# A minibinder for Tll2070, swap by swap

The target is the Tll2070 protein from Cyanophyceae.

Target sequence: MVPVLQQCHSSAEIVVCPLDAPIAIAPEAAVLDYSLTHWASSHLWQQCQALSALVSQWGIGTGSGGLYQLPLAQTAKGTLFGEIIGCIEGTWQLPIHASDRQRQTLYGLGRRLLDHLQAPVGCYFLQFGWSGEVVFDRLWPFPTVAALASIGVQTPDWFTAHYQCLRAMPLRDLRIPDRDTVRRLE

Starting binder sequence: MTNKEKALQKLDELYEKKKEKIKKEAKENGYSEAKEAYKLDGLKEAKEYIRGLILVLAKEYKEN

Folding the sequences together gives this model.
Amino acid sequence: MVPVLQQCHSSAEIVVCPLDAPIAIAPEAAVLDYSLTHWASSHLWQQCQALSALVSQWGIGTGSGGLYQLPLAQTAKGTLFGEIIGCIEGTWQLPIHASDRQRQTLYGLGRRLLDHLQAPVGCYFLQFGWSGEVVFDRLWPFPTVAALASIGVQTPDWFTAHYQCLRAMPLRDLRIPDRDTVRRLE
Amino acid sequence: MTNKEKALQKLDELYEKKKEKIKKEAKENGYSEAKEAYKLDGLKEAKEYIRGLILVLAKEYKEN
């Protein structure tokens, strides 16, 4: 059972659980220390650690080292799927282009995972590899380092989107400017 | 240094201390390499998540 959340809004910035609520807007050393000490205590984090075995039971390949991540926004009004982010030659790139068939495979997996978790509102990052088919790595119940690629690129960026989901605020389009060169999911 | 820059520096300092604590705990308790790596990966991503929130939210406040 996740403890009852303390009041959490922009002016008060109260830490309730390190991975389930934004804490960065009250950057005091004690708050940071608490967050880094208790990041793994959430029930949601622990559920995510068991997903690889479950996905394997579904007949879907599993493996570590996935270079791609699919962001998923679980909002009060439904799930939004972001553009794929990839670690290509040591840099995070957004977007990575996927065919309609690849997107349906990934969106289906993402939805199935969120349904299994009965996922609370927030942003989830599905880490995977691709070898002609999806290879599940893990599901992160928060924006990862890959989300840095969205800052200044996507509106809203994934950290803002995560905060908005946690506050049950409406999440509009996840808009990314067109780019001349886009890498493909391969 | 700005308050944001001080917070990021403190975050990095705390992260390094927590990382060393995990490594010491793994040695003392005989954790497998996989278990240690899993904990270190989680800590690293948690730190980067907090860093991202600081970077983005501080940019969004115009007061002070």
């Amino acid at each position: 059972m996740v403890p009852v959340l303390q009041q959490c809004h922009s002016s008060a910035e109260i830490v309730v659980c390190p991975l389930d609520a934004p804490i960065a807007i009250a950057p005091e050393a004690a708050v940071l220390d608490y967050s880094l000490t208790h990041w793994a205590s959430s029930h949601l984090w622990q559920q995510c650690q068991a997903l690889s075995a479950l996905v394997s039971q579904w007949g879907i390949g599993t493996g570590s080292g996935g270079l791609y991540q699919l962001p998923l926004a679980q909002t009060a009004k439904g799930t939004l799927f972001g553009e794929i982010i990839g670690c290509i030659e040591g840099t995070w790139q957004l977007p990575i282009h996927a065919s309609d068939r690849q997107r349906q495979t990934l969106y289906g997996l993402g939805r199935r995972l969120l349904d299994h978790l009965q996922a609370p509102v927030g942003c989830y990052f599905l880490q995977f590899g691709w070898s002609g088919e999806v290879v599940f790595d893990r599901l992160w119940p928060f924006p990862t380092v890959a989300a840095l690629a969205s800052i200044g690129v996507q509106t809203p960026d994934w950290f803002t989107a995560h905060y908005q989901c946690l506050r049950a605020m409406p999440l509009r389009d996840l808009r990314i400017p067109d780019r001349d060169t886009v890498r493909r999911l391969e | 240094m700005t308050n944001k820059e001080k917070a990021l520096q403190k975050l990095d300092e705390l992260y390094e201390k927590k990382k060393e604590k995990i490594k010491k705990e793994a040695k003392e308790n005989g954790y497998s390499e996989a278990k240690e790596a899993y904990k270190l990966d989680g800590l690293k991503e948690a730190k980067e998540y907090i860093r991202g929130l600081i970077l983005v939210l501080a940019k969004e406040y115009k007061e002070n």

All structures and outcomes here are computed predictions, and none has been tested by experiment.

## Along the binder's second helix

The binder's K39 grazes target W39, while its L53 rests on target F159. What do the swaps K39R and L53E do together?

Result: The variant is predicted to bind much more weakly, so the starting design remains the incumbent, the best design so far. No reliable bound structure emerges. A charge facing phenylalanine is a plausible cause, though neither swap is tested alone.

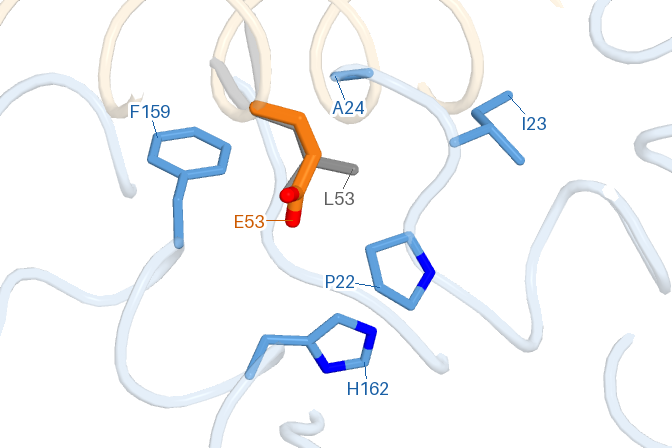
L53E overlaid on the incumbent's pose near target F159 and H162, with the old side chain gray, the new one orange and target residues blue. In every panel, a dashed line is a polar contact in that particular model; the text goes by what most predictions agree on, which may be fewer bonds.

Binder V56 touches target I151, D157 and F159, and binder Y61 touches target I25. How do V56M and Y61I fare?

Result: This pair is predicted to bind far more weakly, and its placement is uncertain. Methionine may be too long for valine's space, or the tyrosine ring may be missed.

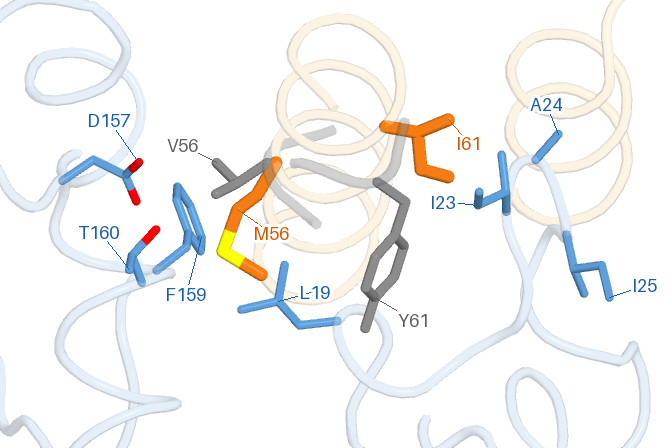
V56M and Y61I with target I25, D157 and F159.

What about I50L with E60R, given that binder I50 lies against target L36 and binder E60 has no lasting partner?

Result: Predicted binding is much weaker, with no dependable pose. Leucine branches differently from isoleucine and arginine reverses glutamate's charge, so either shape or charge could be responsible.

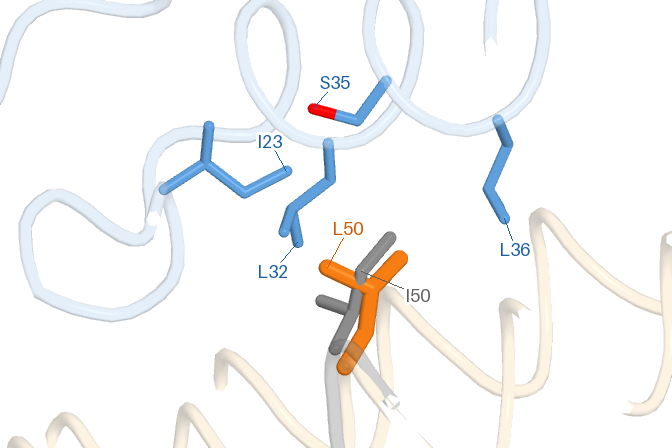
I50L overlaid on the incumbent's pose beside target I23, L32 and L36.

Binder E48 leans on target V145. What happens with E48H?

Result: The variant is predicted to bind more weakly. Histidine still meets V145, and the binder adds packing from K18 to target D33 and from L55 to target I151. These contacts do not explain the decline.

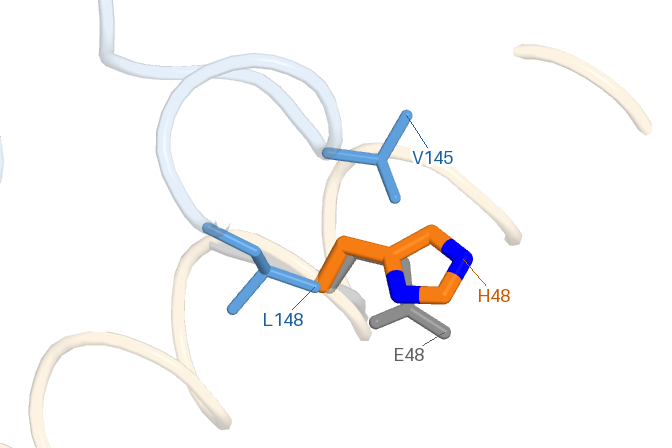
E48H beside target V145 and L148.

Binder Y38 lies against target Q49 and hydrogen-bonds to it. Where does Y38R lead?

Result: This variant is predicted to bind more tightly and becomes the incumbent, carrying R38 forward. The arginine holds no steady contact with the target, so the gain has no direct explanation at the interface. Perhaps a charged, helix-friendly side chain suits this spot better than a ring.

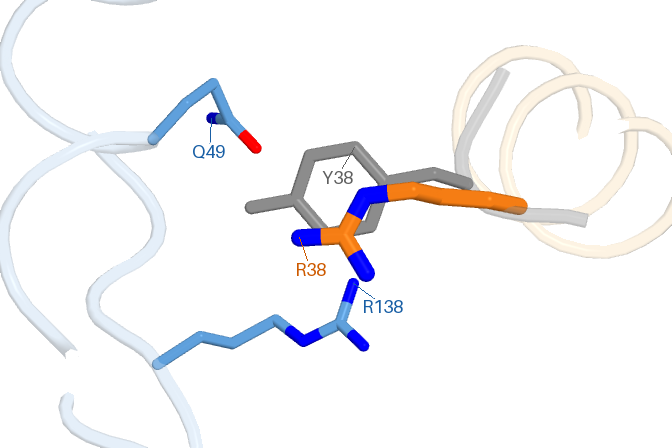
Y38R with target Q49 and R138.

## Around the target's L32, L36 and W39

Binder G42 just brushes target W39, while binder I50 sits against target I23 and L36. What follows from G42S with I50V?

Result: The pair is predicted to bind much more weakly than the incumbent. Serine reaches target W39 and W45, and binder R38 gains a hydrogen bond to target Q49, but valine only skims target L32, S35 and L36. The shorter side chain may leave a hydrophobic gap, although serine could share the blame.

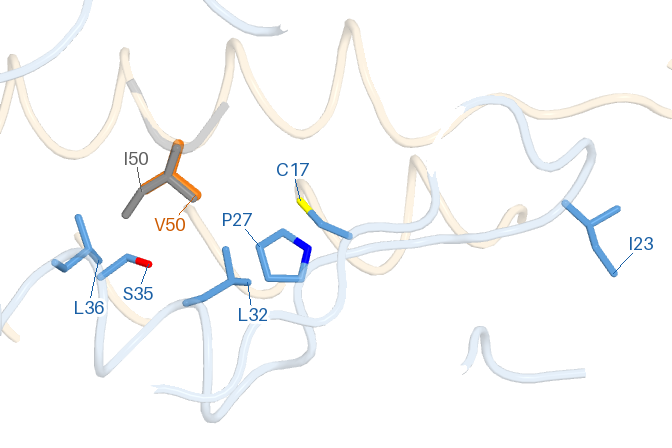
I50V among target I23, L32, S35 and L36.

Binder K18 forms a salt bridge with target D33, hydrogen-bonds to T37 and touches L36. Binder Y49 nestles against target F142, P143 and H162, hydrogen-bonding to the histidine. How does the design respond to K18H and Y49W?

Result: Much weaker binding is predicted, and the binder cannot be placed with confidence. Histidine lacks lysine's reach and dependable charge, while tryptophan is bulkier than tyrosine and has no hydroxyl. Either could disrupt a polar anchor.

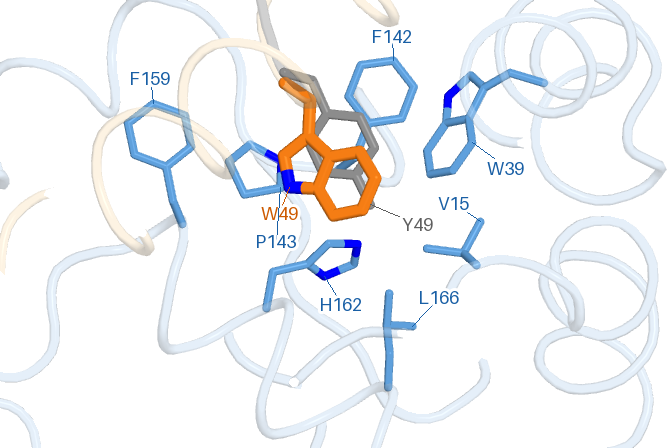
Y49W with target F142, P143 and H162.

Binder G42 has no side chain and only a glancing contact with target W39. What does G42I do?

Result: It is predicted to bind far more weakly. Isoleucine meets target W39 and W45, and binder K18 adds packing against target D33, but binder V56 loses target D157. A bulky, branched residue here may nudge the helix out of position.

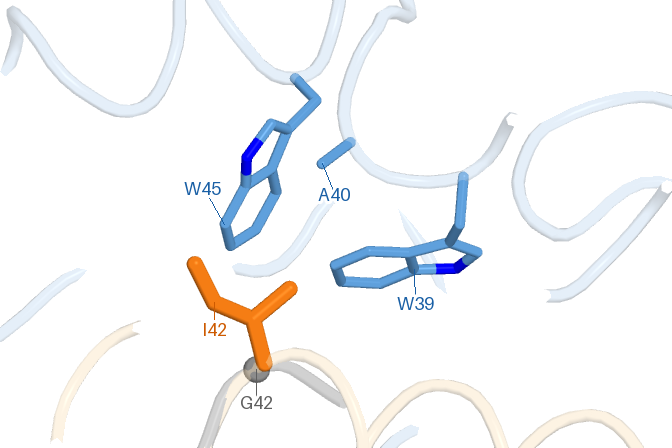
G42I beside target W39 and W45.

On the binder's first helix, L14 contacts target L32 and D33. What would you expect from L14Y?

Result: The variant is predicted to bind much more weakly. Tyrosine keeps both partners and adds target A29, which binder K10 gives up. The ring may displace its neighbor in a space better fitted to leucine.

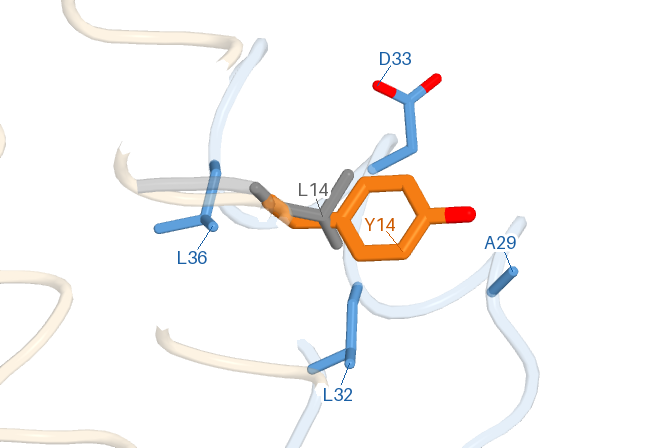
L14Y with target A29, L32 and D33.

Binder L43 makes only light contact with target L36 and W39. What comes of L43G?

Result: Predicted binding weakens sharply. Glycine still grazes W39, but binder K18 loses its links to target D33, L36 and T37. Leucine may brace the binder's helices so that K18 is positioned, support that flexible glycine would not give.

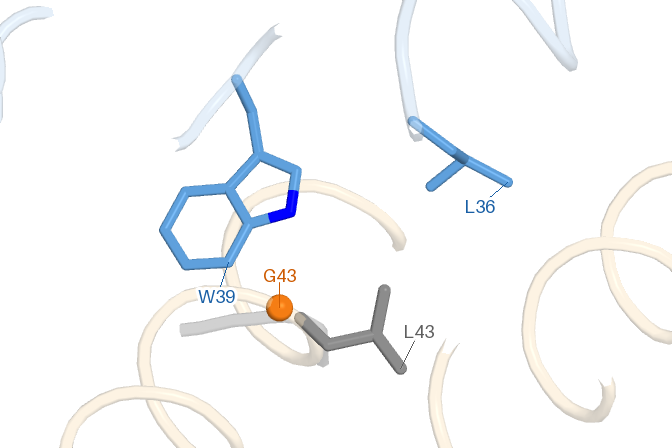
L43G near target L36 and W39.

## The far end of the binder's second helix

In the incumbent, Y61 has no persistent target contact. How does Y61M turn out?

Result: The variant is predicted to bind far more weakly. Methionine finds no steady partner either. Binder E45 gains packing against target V145, but binder L53 leaves target F159 and binder V56 leaves target I151 and D157. The tyrosine may help seat this end of the helix indirectly.

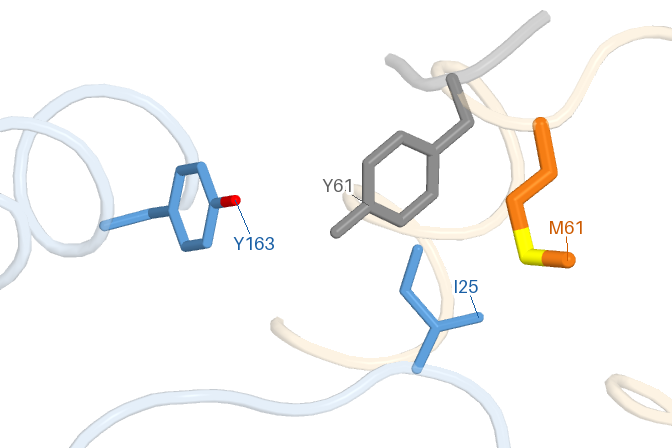
Y61M with target I25 and Y163.

Consider again binder L43, skimming target L36 and W39, and binder V56, against target I151, D157 and F159. What if the swaps are L43Q and V56S?

Result: Together they are predicted to bind much more weakly, with no trustworthy pose. Both replace a hydrophobic side chain with a polar one, which probably costs packing, but their effects cannot be separated.

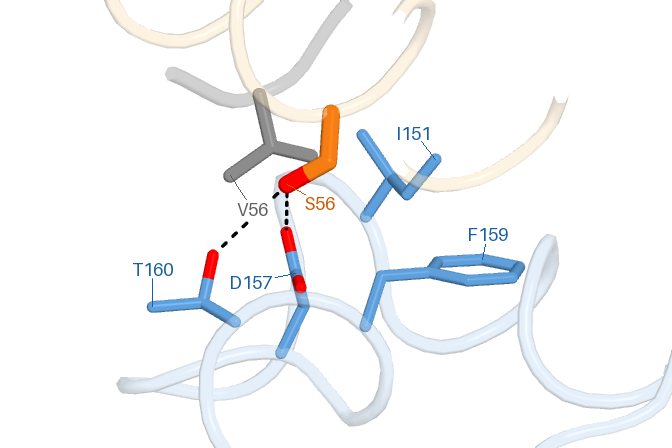
V56S among target I151, D157 and F159.

## The target's D33 patch and the surface around F142

Binder K18 engages target D33, L36 and T37 through a salt bridge, packing and a hydrogen bond, respectively. What difference does K18R make?

Result: The variant is predicted to bind more weakly. Arginine keeps the salt bridge and touches T37, but the hydrogen bond and the L36 contact disappear. Lysine's shape seems to matter along with its charge.

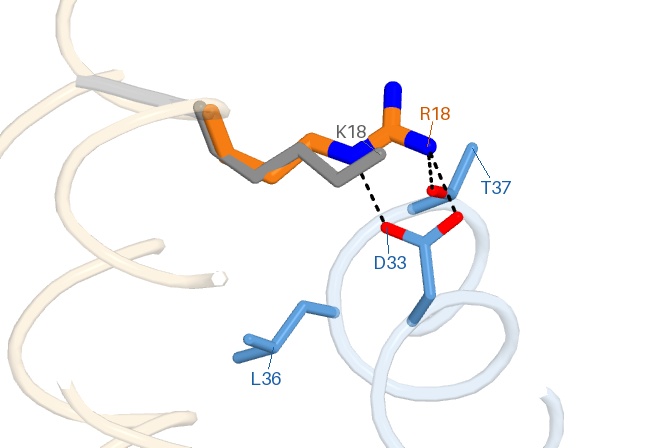
K18R with target D33, L36 and T37.

Binder A46 sits against target W39. How does A46K compare?

Result: It is predicted to bind about as tightly, and the incumbent stays. Lysine touches target W39 and F142, binder A7 picks up target P27, and binder L53 loses target F159. The flexible chain can apparently lie along the aromatic rings without a net benefit.

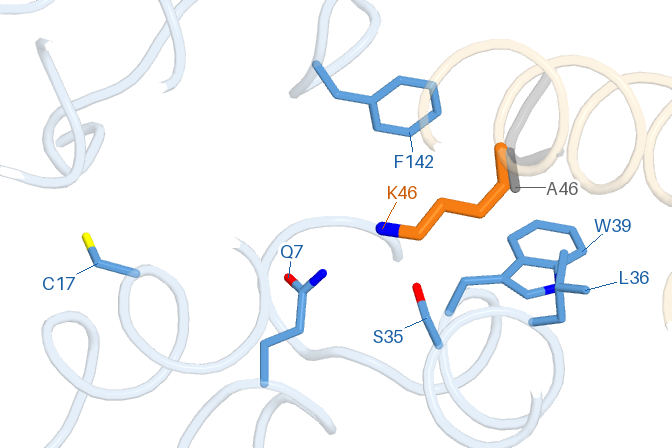
A46K beside target W39 and F142.

Return to binder E48, whose partner is target V145. What does E48L bring?

Result: Binding is predicted to be much weaker, and no convincing pose is found. Histidine also does worse here, which suggests that glutamate's charge or its ease in water matters, even beside a hydrophobic valine.

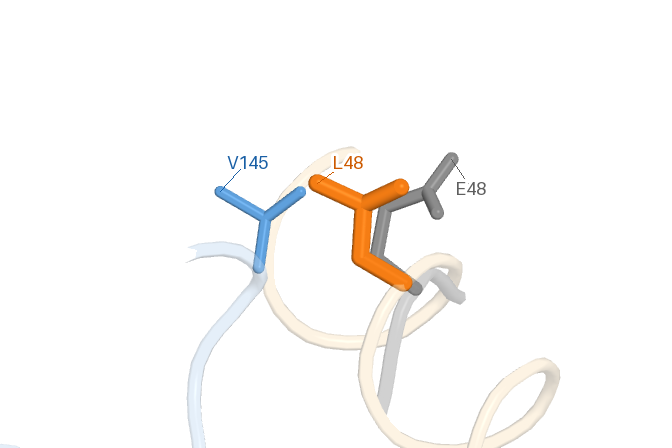
E48L overlaid on the incumbent's pose next to target V145.

And what of L14N, where the binder's leucine covers target L32 and D33?

Result: This variant is predicted to bind more weakly. Asparagine retains D33 but loses L32. Taken with the tyrosine variant, this points to a preference for a medium-sized hydrophobic side chain.

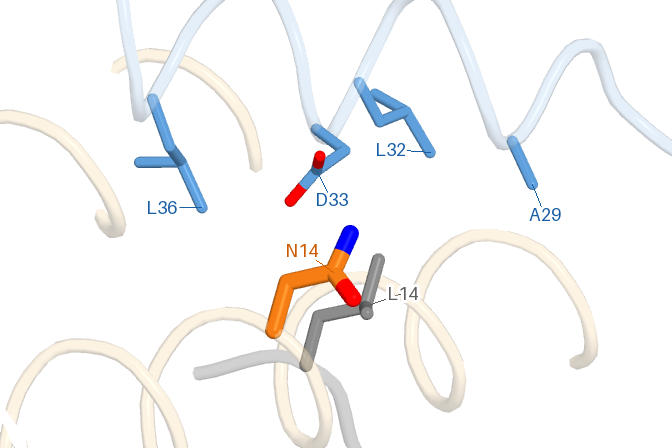
L14N with target L32 and D33.

Binder Y49 fits against target F142 and P143 and hydrogen-bonds to H162, whereas binder E60 has no steady partner. What is the effect of Y49M with E60M?

Result: The pair is predicted to bind far more weakly, leaving the pose unresolved. Methionine offers neither a ring nor a hydroxyl. Both variants that replace Y49 fare badly, hinting that tyrosine matters, but each carries a second swap.

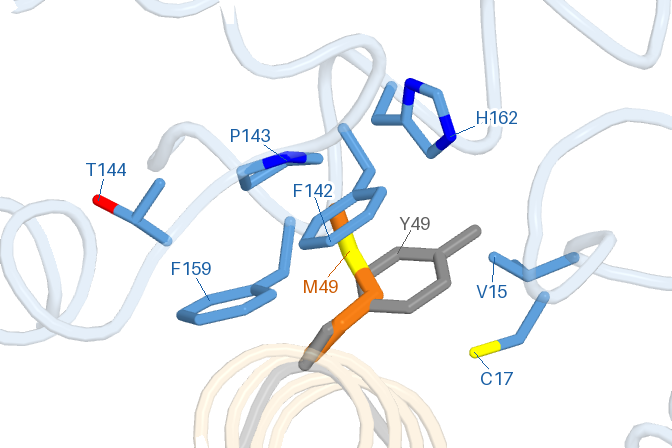
Y49M overlaid on the incumbent's pose near target F142, P143 and H162.

Binder G42 brushes target W39. Binder E45 contacts target W140 and F142 and hydrogen-bonds to the backbone of V145. What do G42D and E45Q do together?

Result: The variant is predicted to bind more tightly, and both swaps pass into the new incumbent. Aspartate lies against target W39 and W45 and forms a salt bridge with target R138. Glutamine keeps glutamate's contacts and adds packing against target V145. Elsewhere, binder I50 gains target S35, binder V56 trades target I151 and D157 for Y163, and binder L53 leaves target F159.

Serine and isoleucine at position 42 reach the same tryptophans, so the salt bridge may be what sets aspartate apart. Glutamine may also avoid repulsion between two acids a helical turn apart. Neither swap can be credited alone.

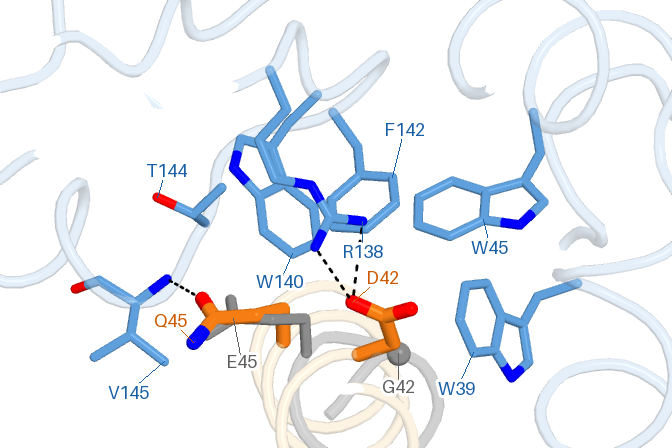
G42D and E45Q with target W39, W45, R138, W140 and V145.

## The interface as a whole

The best design overall carries Y38R, G42D and E45Q. It is predicted to bind much more tightly than the starting design, and its interface is modelled with confidence.

Final binder sequence: MTNKEKALQKLDELYEKKKEKIKKEAKENGYSEAKEARKLDDLKQAKEYIRGLILVLAKEYKEN

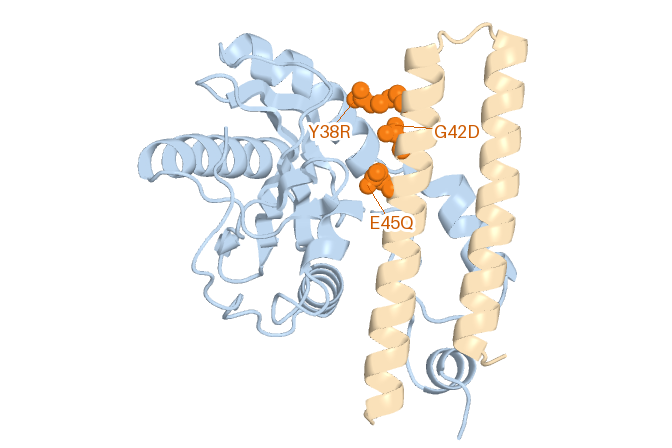
The final complex, with the target pale blue, the binder pale orange and the side chains changed by Y38R, G42D and E45Q as orange spheres.

So what does this target want? On the binder's first helix, the predictions favor a medium-sized hydrophobic residue, L14, against target L32, and a lysine, K18, reaching target D33 and T37.

On the second helix, they favor acidic D42 near target R138, paired with neutral Q45 at the backbone of target V145. The binder's Y49 supplies a ring and a hydrogen bond at target F142 and H162, while its I50 and V56 provide hydrophobic packing at target L36 and F159, though the evidence for these three comes from paired swaps. Arginine is preferred to tyrosine at binder position 38, glutamate is favored at 48, and 46 accepts alanine or lysine.

The predictions argue against a large ring at binder position 14, a bulky hydrophobic residue at 42, and even a like-charged replacement for K18. They also favor keeping the binder's L43 and Y61, which appear to support the interface even when they hardly touch the target.